The target was chlorophyllide reductase from Hyphomicrobiales, possibly a single domain of it: MPFFHRKTALAIVGAAATLMQPFAATALPSTAKGQISVGQVMEMIEKADSSPTARQTLVAYVAGVGEAAGVMVDTIGNGGSRIVSCKNAFRLDTGSVRAALKTGAPRQSTWSETPATPLIVADMVKRAGCRIKN

The starting binder was a 120-residue nanobody: QVQLVESGGGLVQAGGSLRLSCAASGSSFSLYSMGWYRQAPGKQREVVATSSKDGTTNYADSVKGRFTISRDNDKNTVDLQMNNLKPEDTADYYCRALRRLSPYVNLLYWGQGTQVTVSS

Predicted structure:
Amino acid sequence: MPFFHRKTALAIVGAAATLMQPFAATALPSTAKGQISVGQVMEMIEKADSSPTARQTLVAYVAGVGEAAGVMVDTIGNGGSRIVSCKNAFRLDTGSVRAALKTGAPRQSTWSETPATPLIVADMVKRAGCRIKN
Amino acid sequence: QVQLVESGGGLVQAGGSLRLSCAASGSSFSLYSMGWYRQAPGKQREVVATSSKDGTTNYADSVKGRFTISRDNDKNTVDLQMNNLKPEDTADYYCRALRRLSPYVNLLYWGQGTQVTVSS
């Protein structure tokens, strides 16, 4: 008879097996349009201390964003005149990235569908003091 | 993820001493540059002392000769010995861990802080 009581609790806790699904969580998804999501970037930051894969992915993503922005600023200034000028170099770290994402996407429930790169770039450009000439 | 927990803050009379301790969790503590920062009411957070991963230490001019930073890579701790405390040392003190991964990316972590009050 105790097993029927346990099975009844387990059947109700079949909802609890559902409640234990955090163990089944895998890599967080990109947005529906295939953009890197806030959830993915936050996961890379969370794991970067202990996971070489997360660390290398984070470095490649962030360096790519920063370098691409730099190339575009230099390319637009082709011919010796810069259309965009900035007071400071572009700088990123896990603190500034996390802060930008939390500011732009304060509810974690929205992270899987919120594109990360626009929020990171907007914050980076703001902190660099960029302006458009002419 | 690295977590940093400060301890050892409190109320002390001017001329006194305190020892702050920061316990780090996570992996690879020896790869981090560790530091103590402080923020007084109405002021910006400022560096107090740093200990790089190679053991090089640096101090703000206002604390040189009075404060000593030390780290223990076996215990994952960084301490700040504060001697000859002055009322202007009153602040929230924060532990910081920094690891440079690339020119564009640092791993940066802050503790929650510990309050130090120096009464005259």
């Amino acid at each position: 008879m105790p097993f029927f009581h346990r099975k009844t609790a387990l059947a109700i806790v079949g909802a609890a097996a559902t409640l234990m699904q955090p163990f089944a969580a895998t890599a967080l998804p990109s947005t529906a349009k295939g953009q890197i999501s806030v959830g993915q970037v936050m996961e890379m930051i969370e794991k970067a201390d202990s996971s070489p894969t997360a660390r290398q992915t984070l470095v490649a993503y962030v360096a790519g964003v920063g370098e691409a922005a730099g190339v575009m600023v230099d390319t637009i200034g082709n011919g010796g005149s810069r259309i965009v000028s900035c007071k400071n170099a572009f700088r990123l770290d896990t603190g500034s990235v996390r802060a930008a994402l939390k500011t732009g996407a304060p509810r974690q429930s929205t992270w899987s569908e919120t594109p990360a790169t626009p929020l990171i770039v907007a914050d980076m450009v703001k902190r660099a003091g960029c302006r458009i000439k002419n | 993820q690295v977590q940093l927990v400060e301890s050892g803050g409190g109320l002390v009379q001017a001329g006194g001493s305190l020892r702050l301790s920061c316990a780090a969790s996570g992996s690879s503590f020896s790869l981090y540059s560790m530091g103590w920062y402080r923020q007084a009411p109405g002021k910006q957070r400022e560096v107090v002392a740093t200990s790089s991963k190679d053991g090089t230490t640096n101090y703000a001019d206002s604390v040189k000769g009075r404060f000593t930073i030390s780290r223990d890579n076996d215990k994952n701790t960084v301490d700040l010995q504060m001697n000859n405390l002055k009322p202007e040392d009153t602040a929230d003190y924060y532990c910081r861990a920094l690891r440079r991964l690339s020119p564009y990316v640092n791993l940066l972590y802050w503790g929650q802080g510990t309050q130090v009050t120096v009464s005259s």

The site combined helical segments of the target (I45 to E67, and T94 to R98) with the loop from F90 to D93. In the starting complex, the binder's N-terminus and CDR1 lay near target E46 and D49, while CDR3 ran across R55, V59, V62 and A63 and reached D93 and T94. Numbering is sequential along each chain and follows no antibody scheme. All structures and binding outcomes here were predicted by computer, and none was measured. Each step made a substitution in the baseline, the best design up to that point.

The first step was L107K, in CDR3, where the binder's leucine had packed against target A48. The bottom line was poorer predicted binding. The lysine variant could not be placed on the target with confidence. A charged amine is probably a poor partner for the methyl group of alanine.

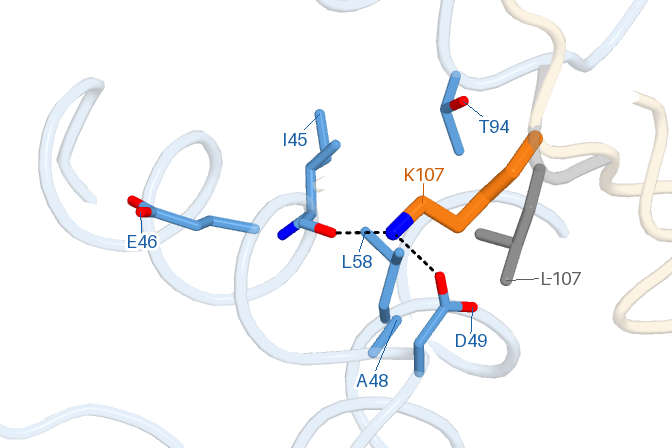
L107K, with the old side chain in gray, the new one in orange and target residues, including A48, L58 and T94, in blue. Each close-up shows one of several predicted models, with close polar atoms joined by dashes; the discussion ignores those that don't recur across predictions.

Next came G26M, in CDR1, where glycine had only grazed target D49. Predicted binding strength was far higher than for the baseline, and the substitution was carried forward. Methionine also did no more than graze D49, and binder Q1 lost its packing and backbone hydrogen bond with target E46, so the contacts did not explain the gain. Replacing a flexible glycine may have steadied the loop.

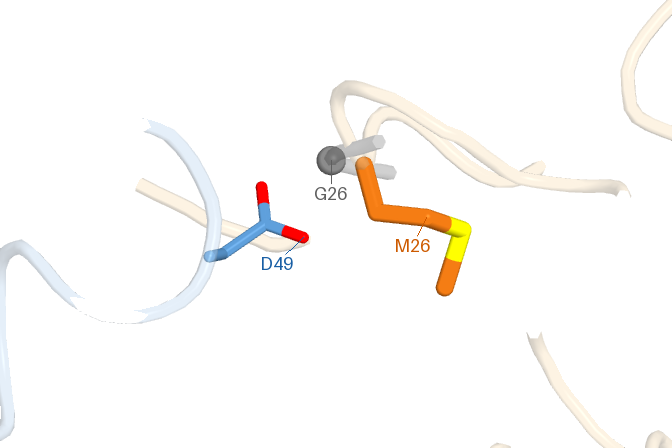
G26M beside target D49.

R99T replaced a CDR3 arginine that had packed against target R55, despite their like charges. Following this substitution, predicted binding was greatly reduced. No reliable pose emerged. Arginines can stack through their flat guanidinium groups, and such packing, or a role in shaping CDR3, may have outweighed the repulsion.

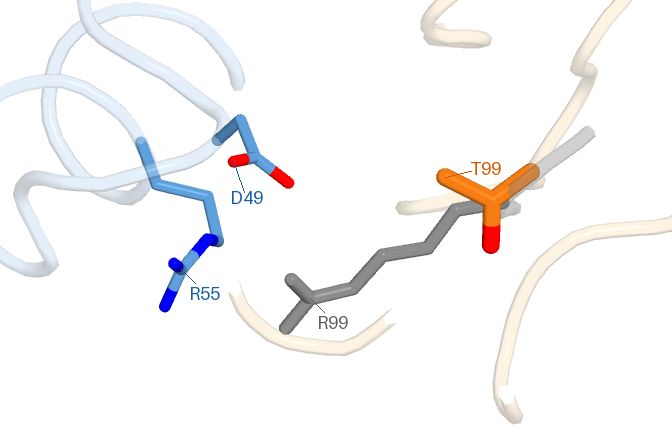
R99T with target D49 and R55.

Y32F removed the hydroxyl of a CDR1 tyrosine that had hydrogen-bonded to target D49. The net result was much poorer predicted binding. Phenylalanine scarcely reached D49. Binder S28 gained hydrogen bonds to that aspartate, but S27 lost its side-chain bond and V105 left target L58. The ring alone was apparently insufficient without a hydroxyl to donate to the carboxylate.

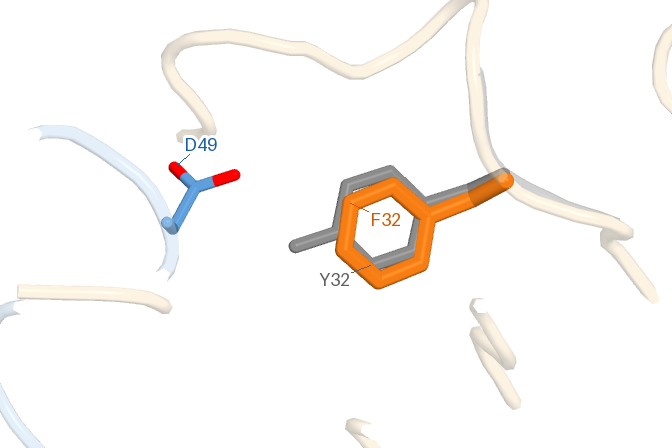
Y32F near target D49, with the earlier binder laid onto the new pose.

Y109V altered a CDR3 tyrosine that had made only glancing contact with target D49. Predicted binding strength was about level with the baseline, which was kept. Valine had no persistent target contact. Binder Y104 and N106 gained backbone hydrogen bonds to target L92, and N106 packed on D93, while L101 left target V59 and Y104 left A63. These shifts may have offset one another around a peripheral position.

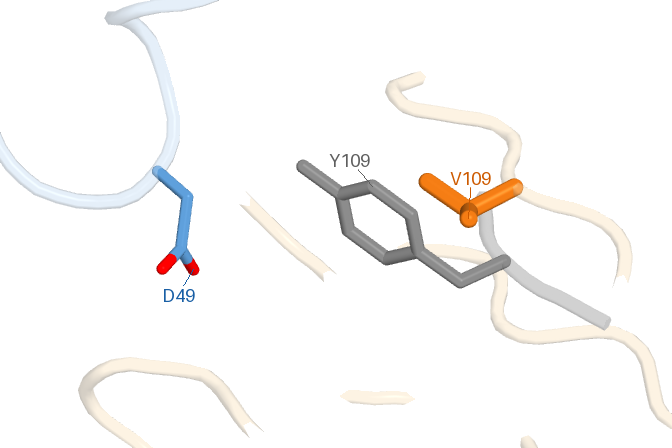
Y109V and target D49.

S27K changed a CDR1 serine that had hydrogen-bonded to target D49 through both backbone and side chain, and had packed against D49 and S50. With lysine in place, predicted binding was reduced. The backbone bond and the S50 contact survived, but the side-chain bond and packing with D49 did not. No salt bridge replaced them, perhaps because lysine was too long for so close a partner.

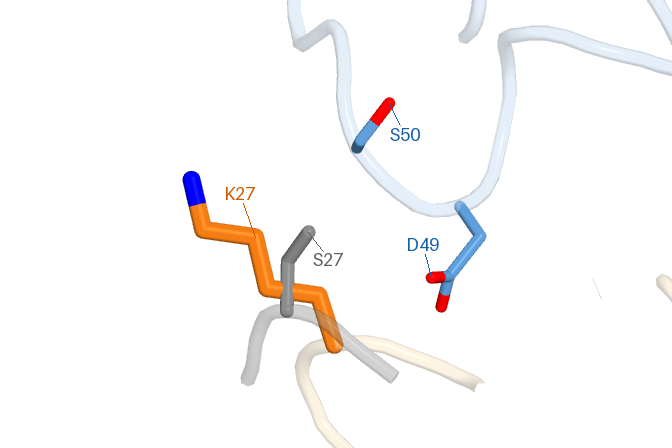
S27K with target D49 and S50.

S102G removed a CDR3 side chain that had just brushed target V59. The upshot was poorer modelled binding. Glycine made no steady contact, and binder V105 lost its packing on target L58, although Q1 returned to E46. Added flexibility may have loosened the neighbouring hydrophobic contacts.

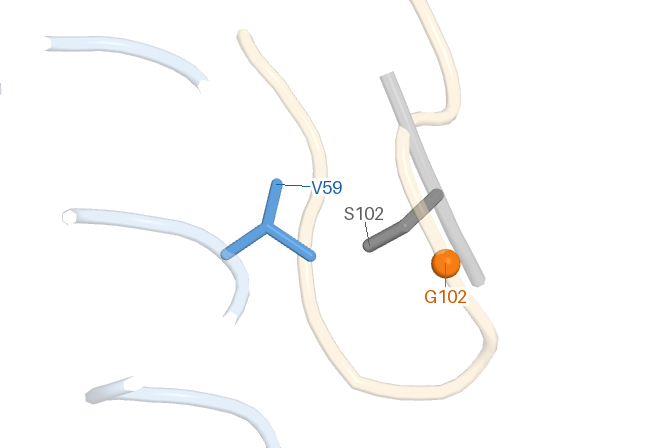
S102G beside target V59.

In Y104G, the residue replaced was a CDR3 tyrosine that had rested on target A63 and E67. Binding was predicted to be weaker than for the baseline. Glycine formed a backbone hydrogen bond with target L92, binder V105 exchanged L58 for A63, and Q1 packed on E46. These adjustments apparently could not replace a broad aromatic ring lying against the helix.

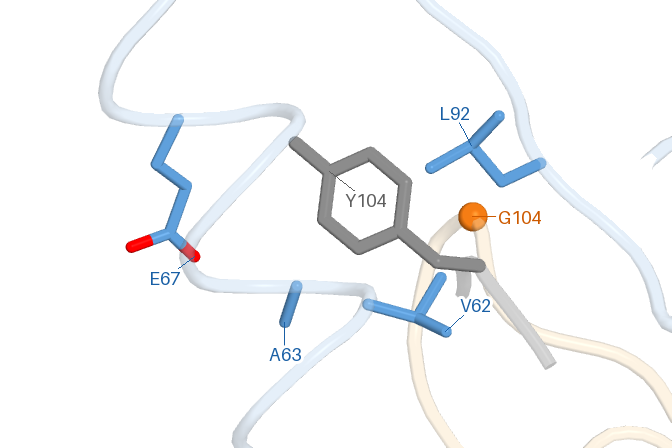
Y104G with target V62, A63, E67 and L92.

S27R returned to the serine that had bonded to target D49 and packed on D49 and S50. Following this change, computed binding was reduced. Like lysine, arginine retained only the backbone bond to D49 and the contact with S50. Together, the variants suggested that a short, well-placed hydroxyl suited this position better than a long cationic side chain.

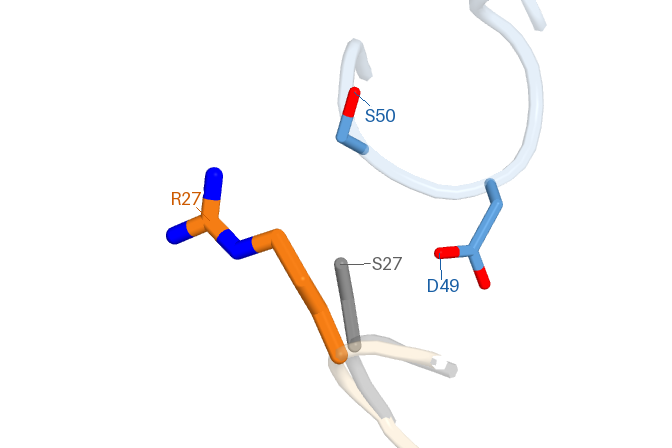
S27R with target D49 and S50.

V105I added a methylene group to a CDR3 residue that had packed on target L58 and V62. The bottom line was improved predicted binding, and G26M+V105I became the baseline. Isoleucine kept those contacts and extended to V59 and D93, probably filling the largely hydrophobic surface more completely. Binder Y104 also reached target G66, and the P103 backbone bonded to target R91. Against this, binder R100 approached the like-charged R91, and N106 lost a backbone bond to target T94.

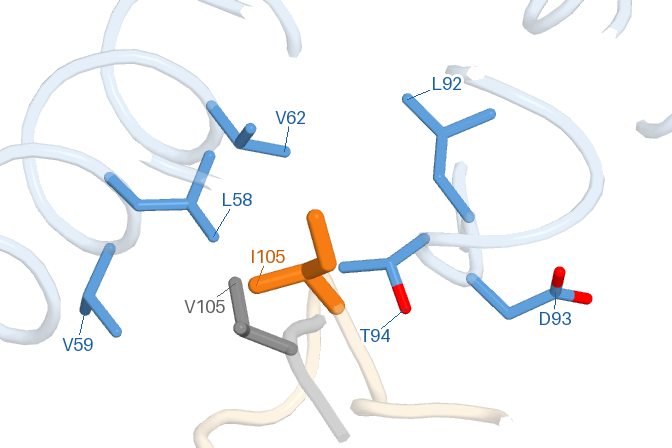
V105I among target L58, V59, V62, L92, D93 and T94.

L108Y replaced a CDR3 leucine that had packed on target D93 and bonded through its backbone to T94. Predicted binding strength fell far below that of the baseline. Tyrosine made only marginal contact with T94. Binder N106 regained its bond to T94, but R100 and P103 lost their contacts with target R91, and Y104 left G66. The bulkier ring may have displaced this stretch of CDR3.

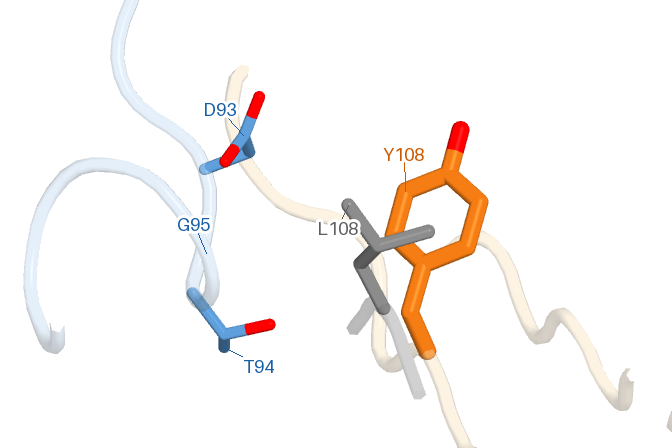
L108Y with target D93, T94 and G95.

L107Y placed an aromatic ring where the binder's leucine had met target A48. After this substitution, modelled binding was sharply reduced. As with lysine, no dependable pose was obtained. The position seemed to need a nonpolar side chain of about leucine's size and shape.

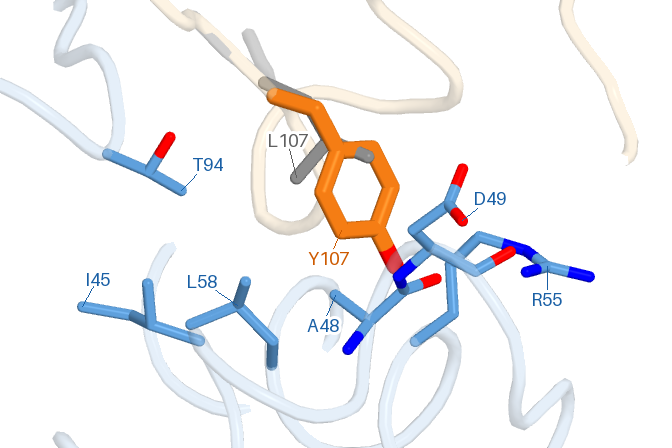
L107Y laid onto the earlier design's pose, with target I45, A48, R55, L58 and T94.

N106I changed a CDR3 asparagine that had packed on target D93 and formed backbone-to-backbone hydrogen bonds with L92 and T94. The net result was much poorer predicted binding. Isoleucine preserved all of these contacts, while binder Y104 traded packing on target G66 for a hydrogen bond to E67. This left the size of the loss unexplained, though a branched, hydrophobic side chain may sit badly beside the charged D93.

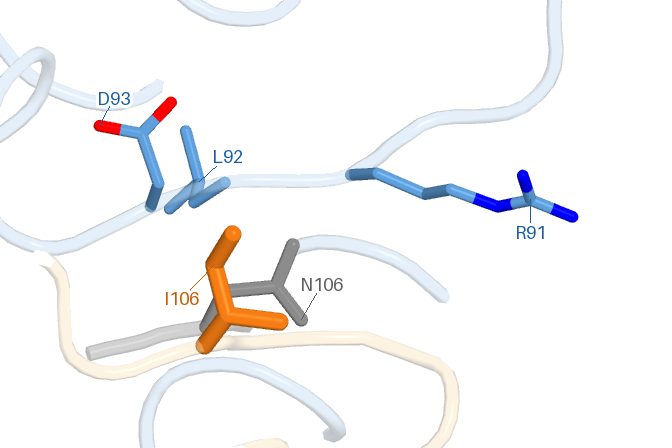
N106I with target R91, L92 and D93.

Y32K put a positive charge in place of the CDR1 tyrosine that had bonded to target D49. Binding was predicted to be far weaker than for the baseline. The variant had no trustworthy pose. Since phenylalanine had also fared badly, the position probably depended on a hydroxyl held in place by a rigid ring, which a flexible amine could not imitate.

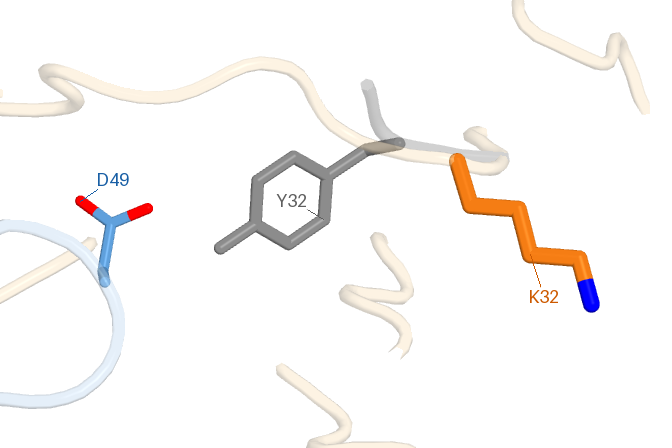
Y32K laid onto the earlier design's pose, near target D49.

N106S shortened the asparagine that had lain against target D93, its backbone paired with L92 and T94. Following this substitution, predicted binding was enhanced, and the variant became the baseline. Serine kept the backbone pairing but no longer packed on D93, and binder P103 lost its bond to target R91. No added contact accounted for the gain. Taken with N106I, the result suggested that a small polar side chain let the backbones pair with less crowding.

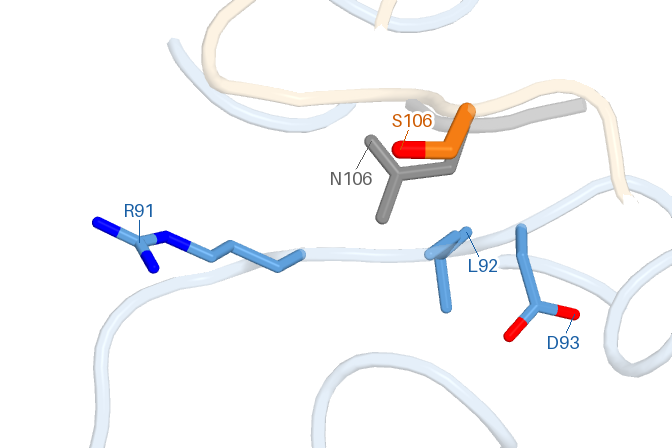
N106S with target R91, L92 and D93.

The best design overall was G26M+V105I+N106S, which had a confidently modelled interface and was predicted to bind far better than the starting nanobody: QVQLVESGGGLVQAGGSLRLSCAASMSSFSLYSMGWYRQAPGKQREVVATSSKDGTTNYADSVKGRFTISRDNDKNTVDLQMNNLKPEDTADYYCRALRRLSPYISLLYWGQGTQVTVSS

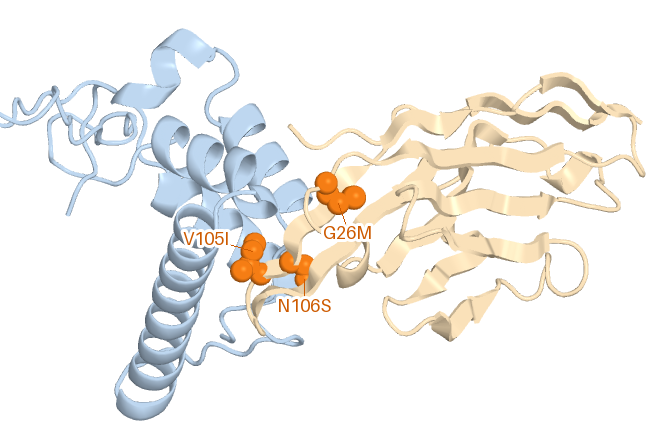
The whole final complex, with the target in pale blue, the binder in pale orange and the side chains that differ from the start as orange spheres.

Against this target, the predictions favored hydroxyls at binder S27 and Y32 to engage target D49, with methionine over glycine at position 26. In CDR3, they favored nonpolar packing along the helices: I105 on target L58, V59 and V62, the Y104 ring over V62 to E67, and L107 on A48. L101 also lay on target R55 and V59, but was never varied. At the target's L92 to T94 stretch, they favored backbone pairing, with a small polar residue at binder position 106 and leucine at 108. Binder R99 was worth keeping despite its like-charged neighbour, whereas position 109 tolerated valine. The changes to avoid were long cationic side chains at 27, 32 or 107, loss of the hydroxyl at 32, tyrosine at 107 or 108, isoleucine at 106, and glycine at 102 or 104.